Designing a Nanobody Against an Acyl Carrier Protein

The target is an acyl carrier protein from Pseudomonadota.

Target sequence: MNASDLDKVRGFVAGMLRDHDDHGAFSDSESLIKVGRLDSLSVVKLVTFLEGDFAVDFGEVEFDPQRLDSVNGIAAVIEEYRALH

Starting nanobody, numbered sequentially along the chain rather than by an antibody scheme: EVQLVESGGGLVQAGGSLRLSCAASGRTSGILSAGWFRQAPGKERTFVARIIFVDGETYYADSVKGRFTISRDNAKNTVYLQMNSLKPEDTAIYYCAALPEGDNGKLRSYWGQGTQVTVSS

Co-folded model of the target and the binder:
């Protein structure tokens, strides 16, 4: 994943955290969902972000939302679906 | 399990309008969001719009912003896509997708069979 795409992911995560009145810093490896910084609504919005901005198509398979628990996890999901192309 | 049925597709002149409907049945109580995707011939299916059920927030692909409007009628379990100022590049099969929470806390999308939209120049 190039630096521009990774910055887009970081920017979206930062925006969701700000919507929760969370202005704390975060690293690319830091847990966001499991520790409660983002909630289940945030996961649904994150799925929508991946669909719109990164052309991810989740298809009809089950998807574990814990895979989206960090910037690195989100990036890995994007790269996995890109590799199917 | 959730069943989705799209309707409202057809042939329309460029600049025209269409309204798509997506009726949901089955286990509809757990649906978190619903939306529309489209697939042009020989291309990948791409995101068009989504509405989040709990707060009513809407999201659009850049290519349709200002022209398309997604909306929901909760009483009818139906999601709509109002498509205005249609262009030939909007020609595609349009799929409705619903995102209920699946068993074991995982997510699974359900899809309709699609409805054809053809925009002639």
């Amino acid at each position: 994943m190039n630096a521009s795409d990774l910055d887009k992911v970081r920017g979206f995560v930062a925006g969701m955290l700000r919507d929760h009145d969370d202005h704390g810093a975060f690293s690319d490896s830091e847990s966001l969902i499991k520790v409660g910084r983002l909630d289940s609504l945030s996961v649904v919005k994150l799925v929508t972000f991946l669909e719109g901005d990164f052309a991810v198509d989740f298809g009809e398979v089950e998807f574990d939302p814990q895979r989206l628990d960090s910037v690195n996890g989100i990036a890995a999901v994007i790269e996995e679906y890109r590799a199917l192309h | 399990e959730v069943q989705l049925v799209e309707s409202g597709g057809g042939l329309v002149q460029a600049g025209g309008s269409l309204r798509l409907s997506c009726a949901a049945s089955g286990r509809t109580s757990g649906i978190l969001s619903a939306g529309w995707f489209r697939q042009a011939p020989g291309k990948e299916r791409t995101f068009v719009a989504r509405i989040i059920f709990v707060d009513g927030e809407t999201y659009y692909a850049d290519s349709v912003k200002g022209r398309f409007t997604i909306s929901r009628d909760n009483a009818k379990n139906t999601v709509y896509l109002q498509m205005n100022s249609l262009k030939p590049e909007d020609t595609a099969i349009y799929y409705c997708a619903a995102l209920p929470e699946g068993d074991n806390g995982k997510l699974r999308s359900y899809w309709g069979q699609g409805t054809q939209v053809t925009v002639s120049s």

All structures and outcomes here are computed predictions, untested by experiment.

(1) The L99F variant's affinity for the target is estimated to be far lower than that of the running best, here the starting design. The binder's L99, in CDR3, only grazes target V47, and with phenylalanine there the complex cannot be modelled reliably. The rigid ring may be too bulky for this space. L99 is kept.

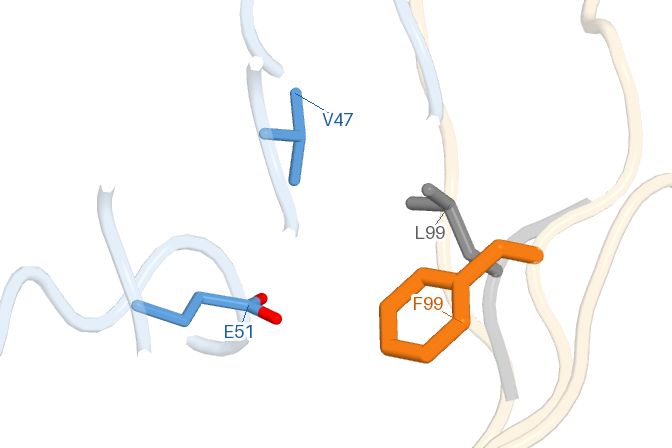
L99F near target V47 and E51, with the old side chain in gray, the new one in orange and target residues in blue. Only one of the repeated predictions is pictured each time, with dashes for its possible hydrogen bonds; only those that persist from model to model count as bonds in the text.

(2) The predicted binding outlook for I52L is negative relative to the running best. The binder's I52, in CDR2, rests against target V44. Leucine keeps that contact and reaches target K45, while binder L99 settles against target V47. The added contacts do not explain the decline, and the mutation is dropped.

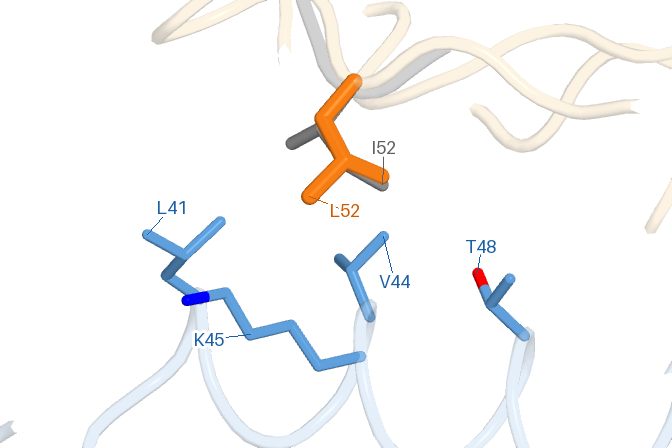
I52L with target L41, V44, K45 and T48.

(3) Carrying V54G, the binder is predicted to bind better than the running best. Valine at this CDR2 position lies against target L41, which glycine hardly reaches. However, binder D55 now meets L41, binder L99 meets target V47, and binder N104 forms a hydrogen bond with target E62. Glycine plausibly lets the loop adopt a more comfortable shape. The variant becomes the running best.

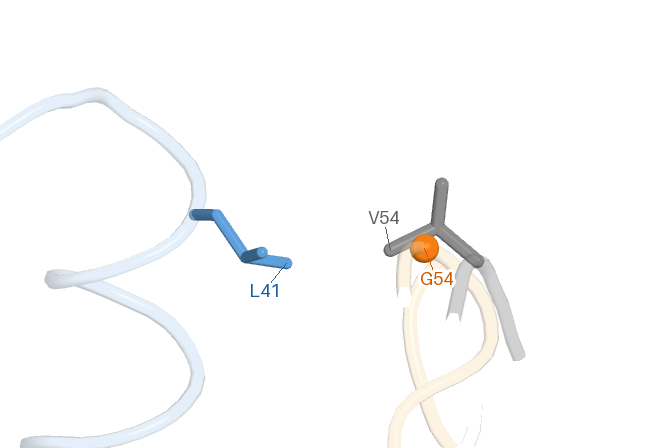
V54G beside target L41.

(4) With R50T+K106Y+R108N in place, modelled binding is far weaker than for the running best, and no dependable binding arrangement emerges. Originally, R50 in CDR2 contacts target T48 and forms a salt bridge with target E51. In CDR3, K106 lies along target E62, F63 and D64, while R108 contacts target E60 and E62 and hydrogen-bonds to the E60 backbone. Removing three positive charges from an acidic surface is a likely cause, though no single mutation can be blamed. None is kept.

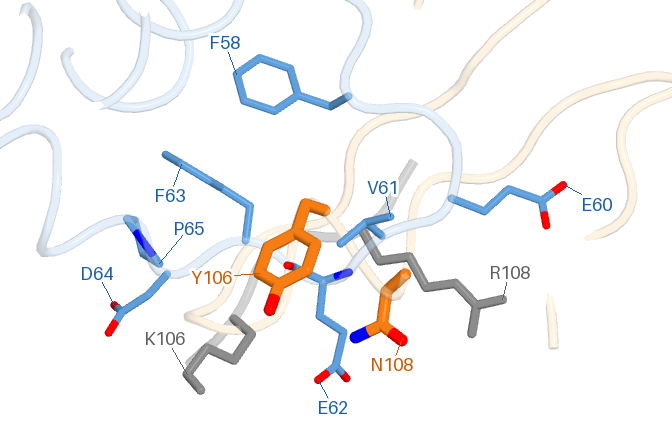
K106Y and R108N, laid onto the earlier design's pose, along the target stretch from F58 to P65.

(5) Against the running best, the I52S variant loses heavily on predicted affinity. The small, polar serine all but lets go of target V44. The salt bridge from binder D55 to target K45 disappears, as do contacts of binder F47 with target G52 and binder R50 with target T48. New contacts from binder S33, L107 and S109 evidently do not compensate. Position 52 seems to need a nonpolar side chain to seat CDR2 on the target helix, and isoleucine stays.

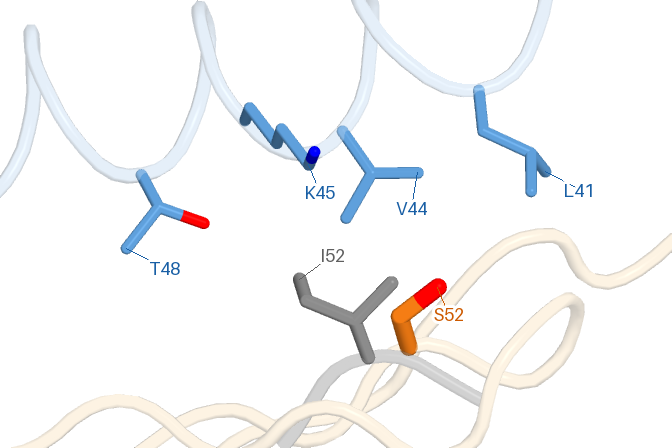
I52S with target L41, V44, K45 and T48.

(6) The S109G variant's affinity is estimated to be much lower than that of the running best. Serine and glycine at this CDR3 position both merely brush target G59 and E60, and the only loss is the hydrogen bond from binder N104 to target E62. So small a change hardly accounts for the result; glycine may make the loop too flexible. It is discarded.

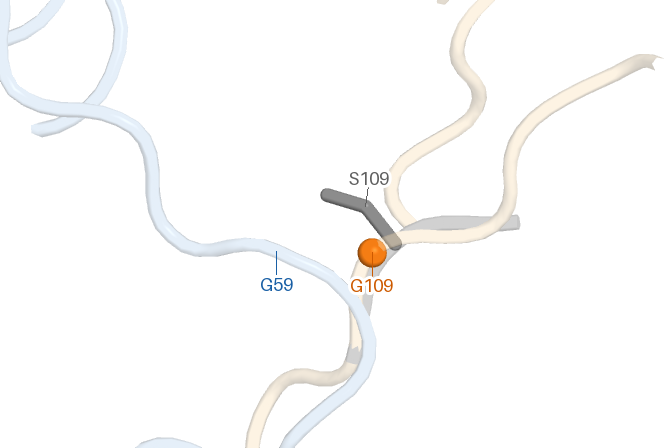
S109G near target G59.

(7) For S109N, the predicted binding outlook is positive. Where serine only skims target G59 and E60, asparagine makes a hydrogen bond to target E51, the glutamate already paired with binder R50. Its amide appears to have the reach and the donor group to give that carboxylate another partner. This variant is the new running best.

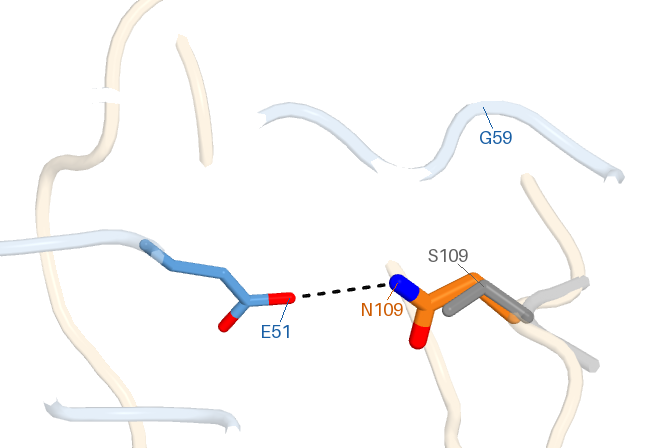
S109N with target E51 and G59.

(8) Carrying R50I, the binder is severely impaired in predicted binding relative to the running best, and its position on the target becomes uncertain. Isoleucine cannot replace the arginine's salt bridge to target E51, and may also be too short to reach target T48. This suggests that losing R50 could have been enough to undermine variant 4. The arginine is retained.

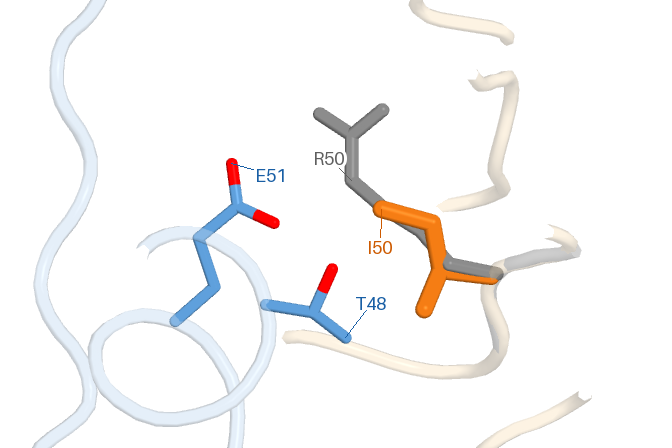
R50I, laid onto the earlier design's pose, facing target T48 and E51.

(9) With K106L in place, binding is expected to be about the same as for the running best. The binder's lysine lies against target E62 and D64 without forming a salt bridge. Leucine keeps these contacts and adds target F63, while binder N104 loses its hydrogen bond to E62. The position seems to need a hydrocarbon surface more than a charge. The running best is unchanged.

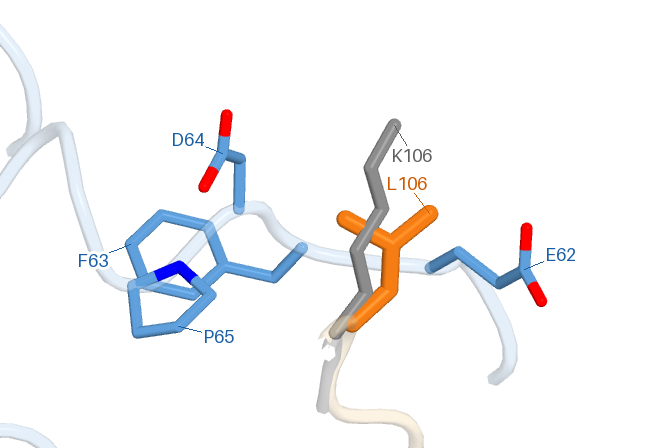
K106L against target E62, F63, D64 and P65.

(10) Against the running best, the G102L+K106L+L107F variant loses on predicted affinity. In CDR3, L102 gains a contact with target E62, and L106 behaves as before. F107 preserves the leucine's contact with target P65 and its backbone hydrogen bond to target F63, and extends to target V43, V44 and V47. Binder W111, however, loses its side-on contact with target G59. The larger residues may displace the loop, but their effects cannot be separated, and the set is dropped.

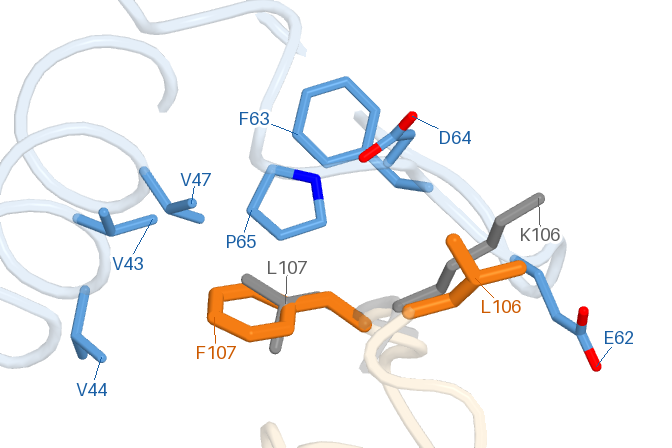
L107F and K106L with target V43, V44, V47 and E62 to P65.

(11) The K106H+L107M+N109A variant's affinity is estimated to be far below that of the running best. H106 retains target E62 but loses D64, M107 keeps the backbone bond to target F63, and A109 cannot hydrogen-bond to target E51. The bonds from binder N104 to target E62 and binder R108 to the target E60 backbone also vanish, along with the contact between binder W111 and E60. This wider loosening probably explains the decline, though it cannot be traced to one mutation. All three are rejected.

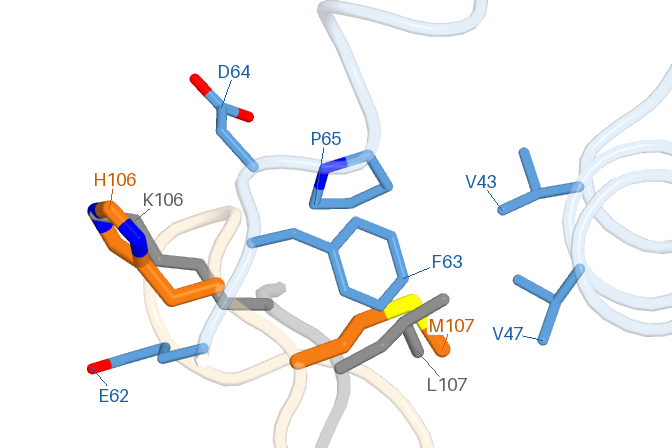
L107M and K106H with target V43, V47 and E62 to P65.

(12) The predicted binding outlook for G30S+P100V+K106L is favorable. Neither position 30, in CDR1, nor position 100, in CDR3, contacts the target steadily before or after mutation. L106 again adds target F63, and binder N104 again loses its bond to target E62. Since K106L alone is neutral, the gain presumably involves one or both of the other mutations, perhaps through loop shape; the contacts do not explain it. All three enter the running best.

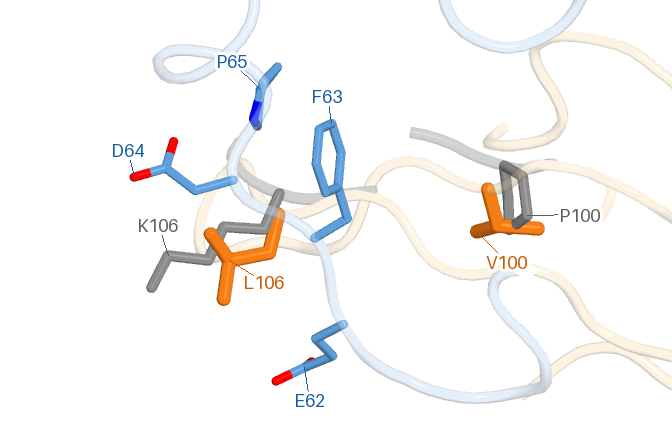
K106L and P100V with target E62, F63, D64 and P65.

(13) Carrying I52F, the binder is essentially unchanged in predicted binding relative to the running best. Isoleucine now contacts target L41 and V44. Phenylalanine keeps V44 and trades L41 for target K45 and T48, while binder Y59 gains a hydrogen bond to target D53. The site appears to have room for a ring without rewarding it, so I52 remains.

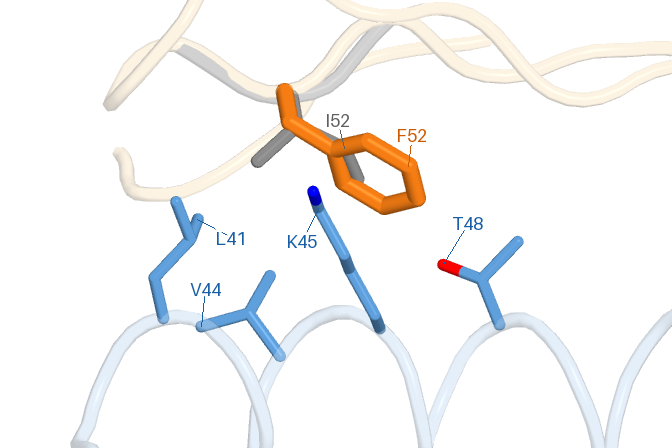
I52F with target L41, V44, K45 and T48.

(14) With I52V in place, modelled binding is about the same as for the running best. Valine, branched near the backbone like isoleucine, preserves the contacts with target L41 and V44, so the extra carbon seems dispensable. Nonpolar character is not the whole story, given leucine's poorer showing in an earlier background. Isoleucine is kept.

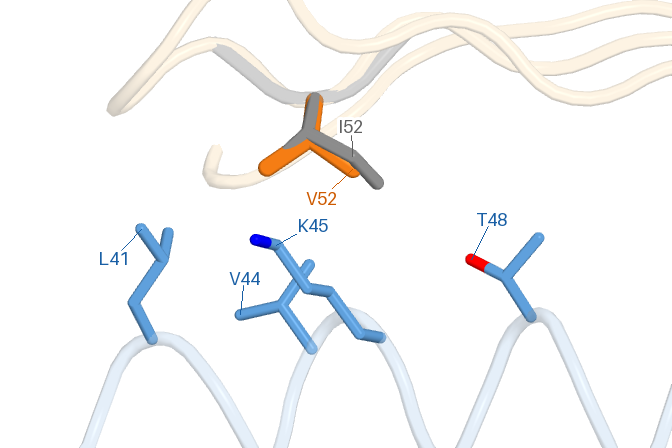
I52V with target L41, V44, K45 and T48.

(15) Against the running best, the L107W variant ties on predicted affinity. Tryptophan maintains the backbone hydrogen bond to target F63 and the contact with P65, and spreads over target V43, V44, V47 and F63. This hydrophobic patch suits an aromatic ring chemically, but the cost of fitting so large a group may cancel the benefit. L107 stays.

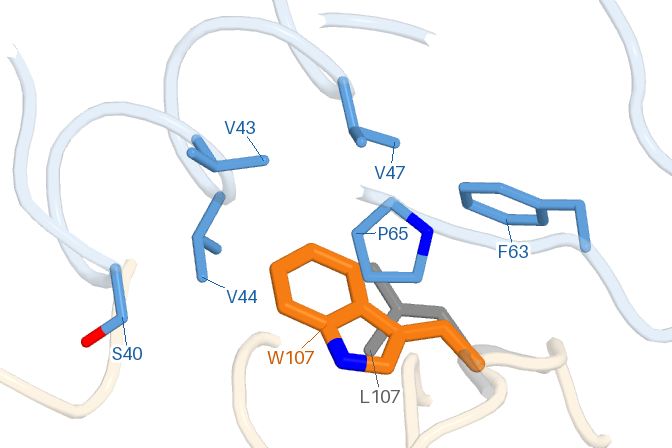
L107W among target S40, V43, V44, V47, F63 and P65.

(16) The A34M+N104S+L107W variant's affinity is estimated to be close to that of the running best. Position 34, in CDR1, has no lasting target contact with either residue, and S104, like the asparagine, only grazes target E62. W107 again reaches target V43, V44 and V47. The two peripheral mutations add nothing evident to L107W, and the variant is not adopted.

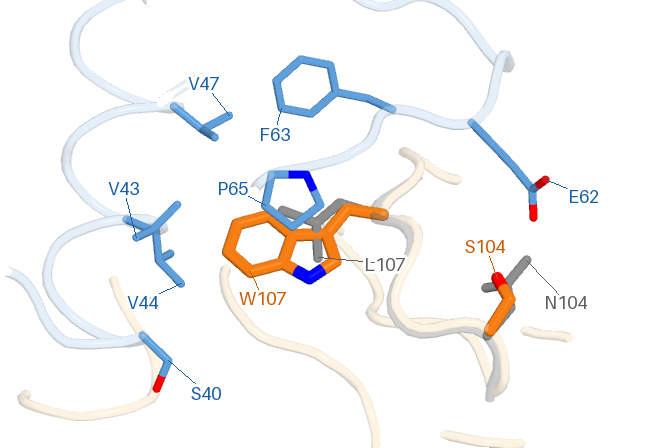
L107W and N104S with target S40, V43, V44, V47, E62, F63 and P65.

(17) For L32P+Y59G+L107I, the predicted binding outlook is strongly negative. P32, in CDR1, still contacts target V44, but glycine at CDR2 position 59 gives up the tyrosine's contacts with target K45 and T48. I107 keeps the backbone bond to target F63 yet loses P65, and binder W111 no longer lies against target G59. Binder R50, I52 and E57 gain contacts, apparently too little to compensate. Losing the tyrosine ring is a plausible cause, but is not tested alone. The set is discarded.

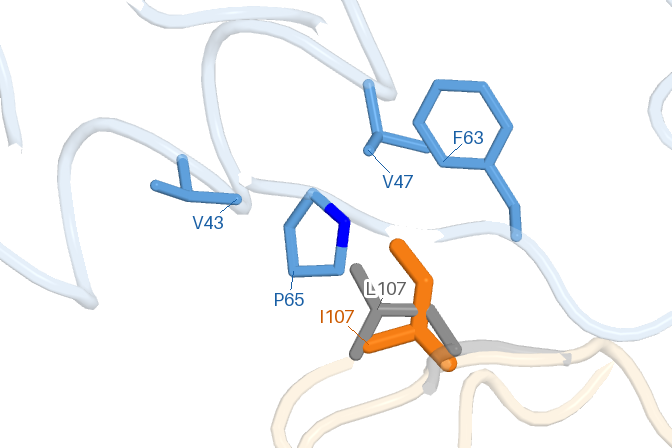
L107I with target V43, V47, F63 and P65.

(18) Carrying G54A+G102L+L107W, the binder is predicted to match the running best in binding. A54, like glycine, scarcely reaches target L41. L102 meets target E62, W107 covers target V43, V44 and V47, and binder R108 gains a salt bridge to target E60. Once more, a broader interface brings no computed advantage, and the running best stands.

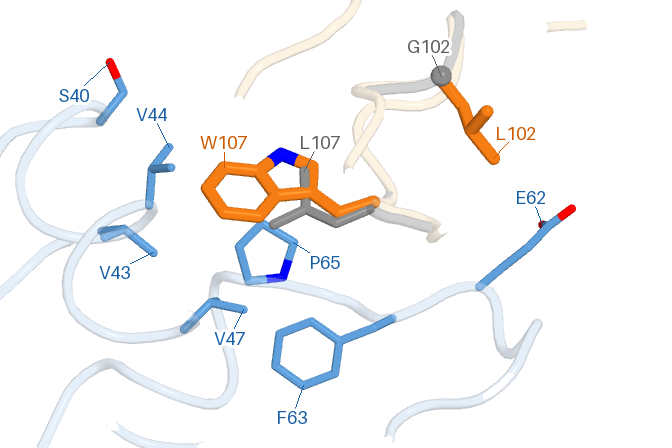
L107W and G102L with target S40, V43, V44, V47, E62, F63 and P65.

(19) With N109R in place, binding is predicted to be much weaker than for the running best. Arginine replaces the hydrogen bond to target E51 with a salt bridge, but binder F47, in the framework, loses its contacts with target T48 and E51. The long side chain may crowd this region or compete with binder R50 for the glutamate. N109 is retained.

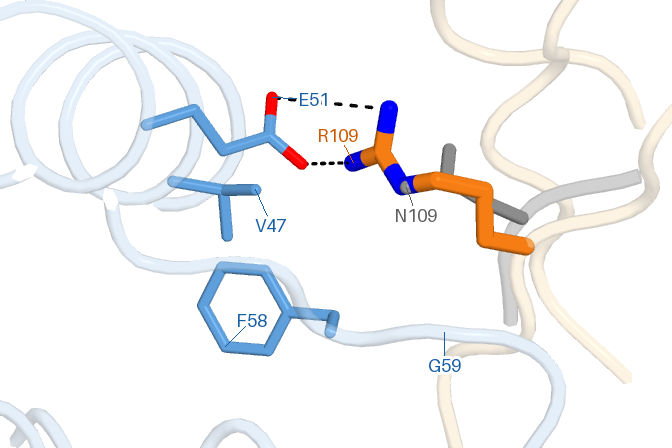
N109R with target V47, E51, F58 and G59.

The best design overall is variant 12, which carries G30S+V54G+P100V+K106L+S109N. It is predicted to bind far better than the starting design, with a confidently modelled interface.

Final sequence: EVQLVESGGGLVQAGGSLRLSCAASGRTSSILSAGWFRQAPGKERTFVARIIFGDGETYYADSVKGRFTISRDNAKNTVYLQMNSLKPEDTAIYYCAALVEGDNGLLRNYWGQGTQVTVSS

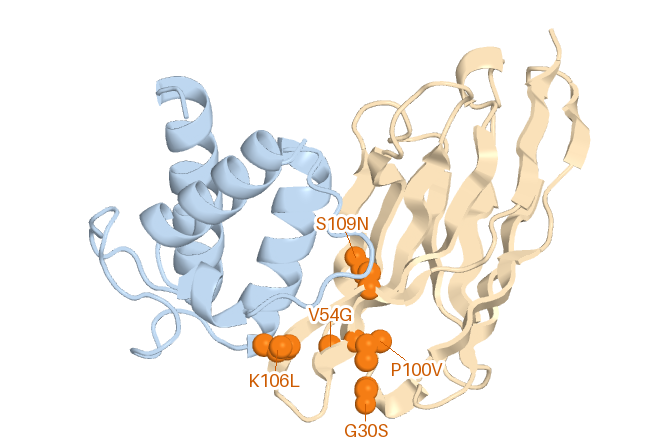
The final complex, with the target in pale blue, the binder in pale orange and side chains that differ from the start as orange spheres.

The predictions favor a binder that grips both the target helix from L41 to G52 and the loop from D57 to D64. On the helix, target E51 appears central. It takes a salt bridge from binder R50 and a hydrogen bond from N109, with framework F37 and F47 alongside. Arginine is favored at position 50 and a compact amide at 109, where glycine and arginine both fare badly.

The helix's nonpolar face is covered by binder L32, I52 and L99. Position 52 accepts isoleucine, valine or phenylalanine, but does worse with leucine and much worse with serine. Position 54 is best kept small, and position 99 favors leucine over phenylalanine. Target K45 pairs with the binder's acidic D55 and E57, while binder Y59 lies across target K45 and T48.

Along the target loop, the favored designs rely on hydrogen bonds to the backbone: binder L107 to target F63, R108 to E60, and W111 to G59. Binder R45 adds a salt bridge to target D57. Lysine or leucine serves at position 106, and leucine suffices at 107. Overall, the predictions argue against removing the charge at position 50, making position 52 polar, or adding bulk at 99 and 109, and they give no reason to enlarge a side chain merely to touch more of the target.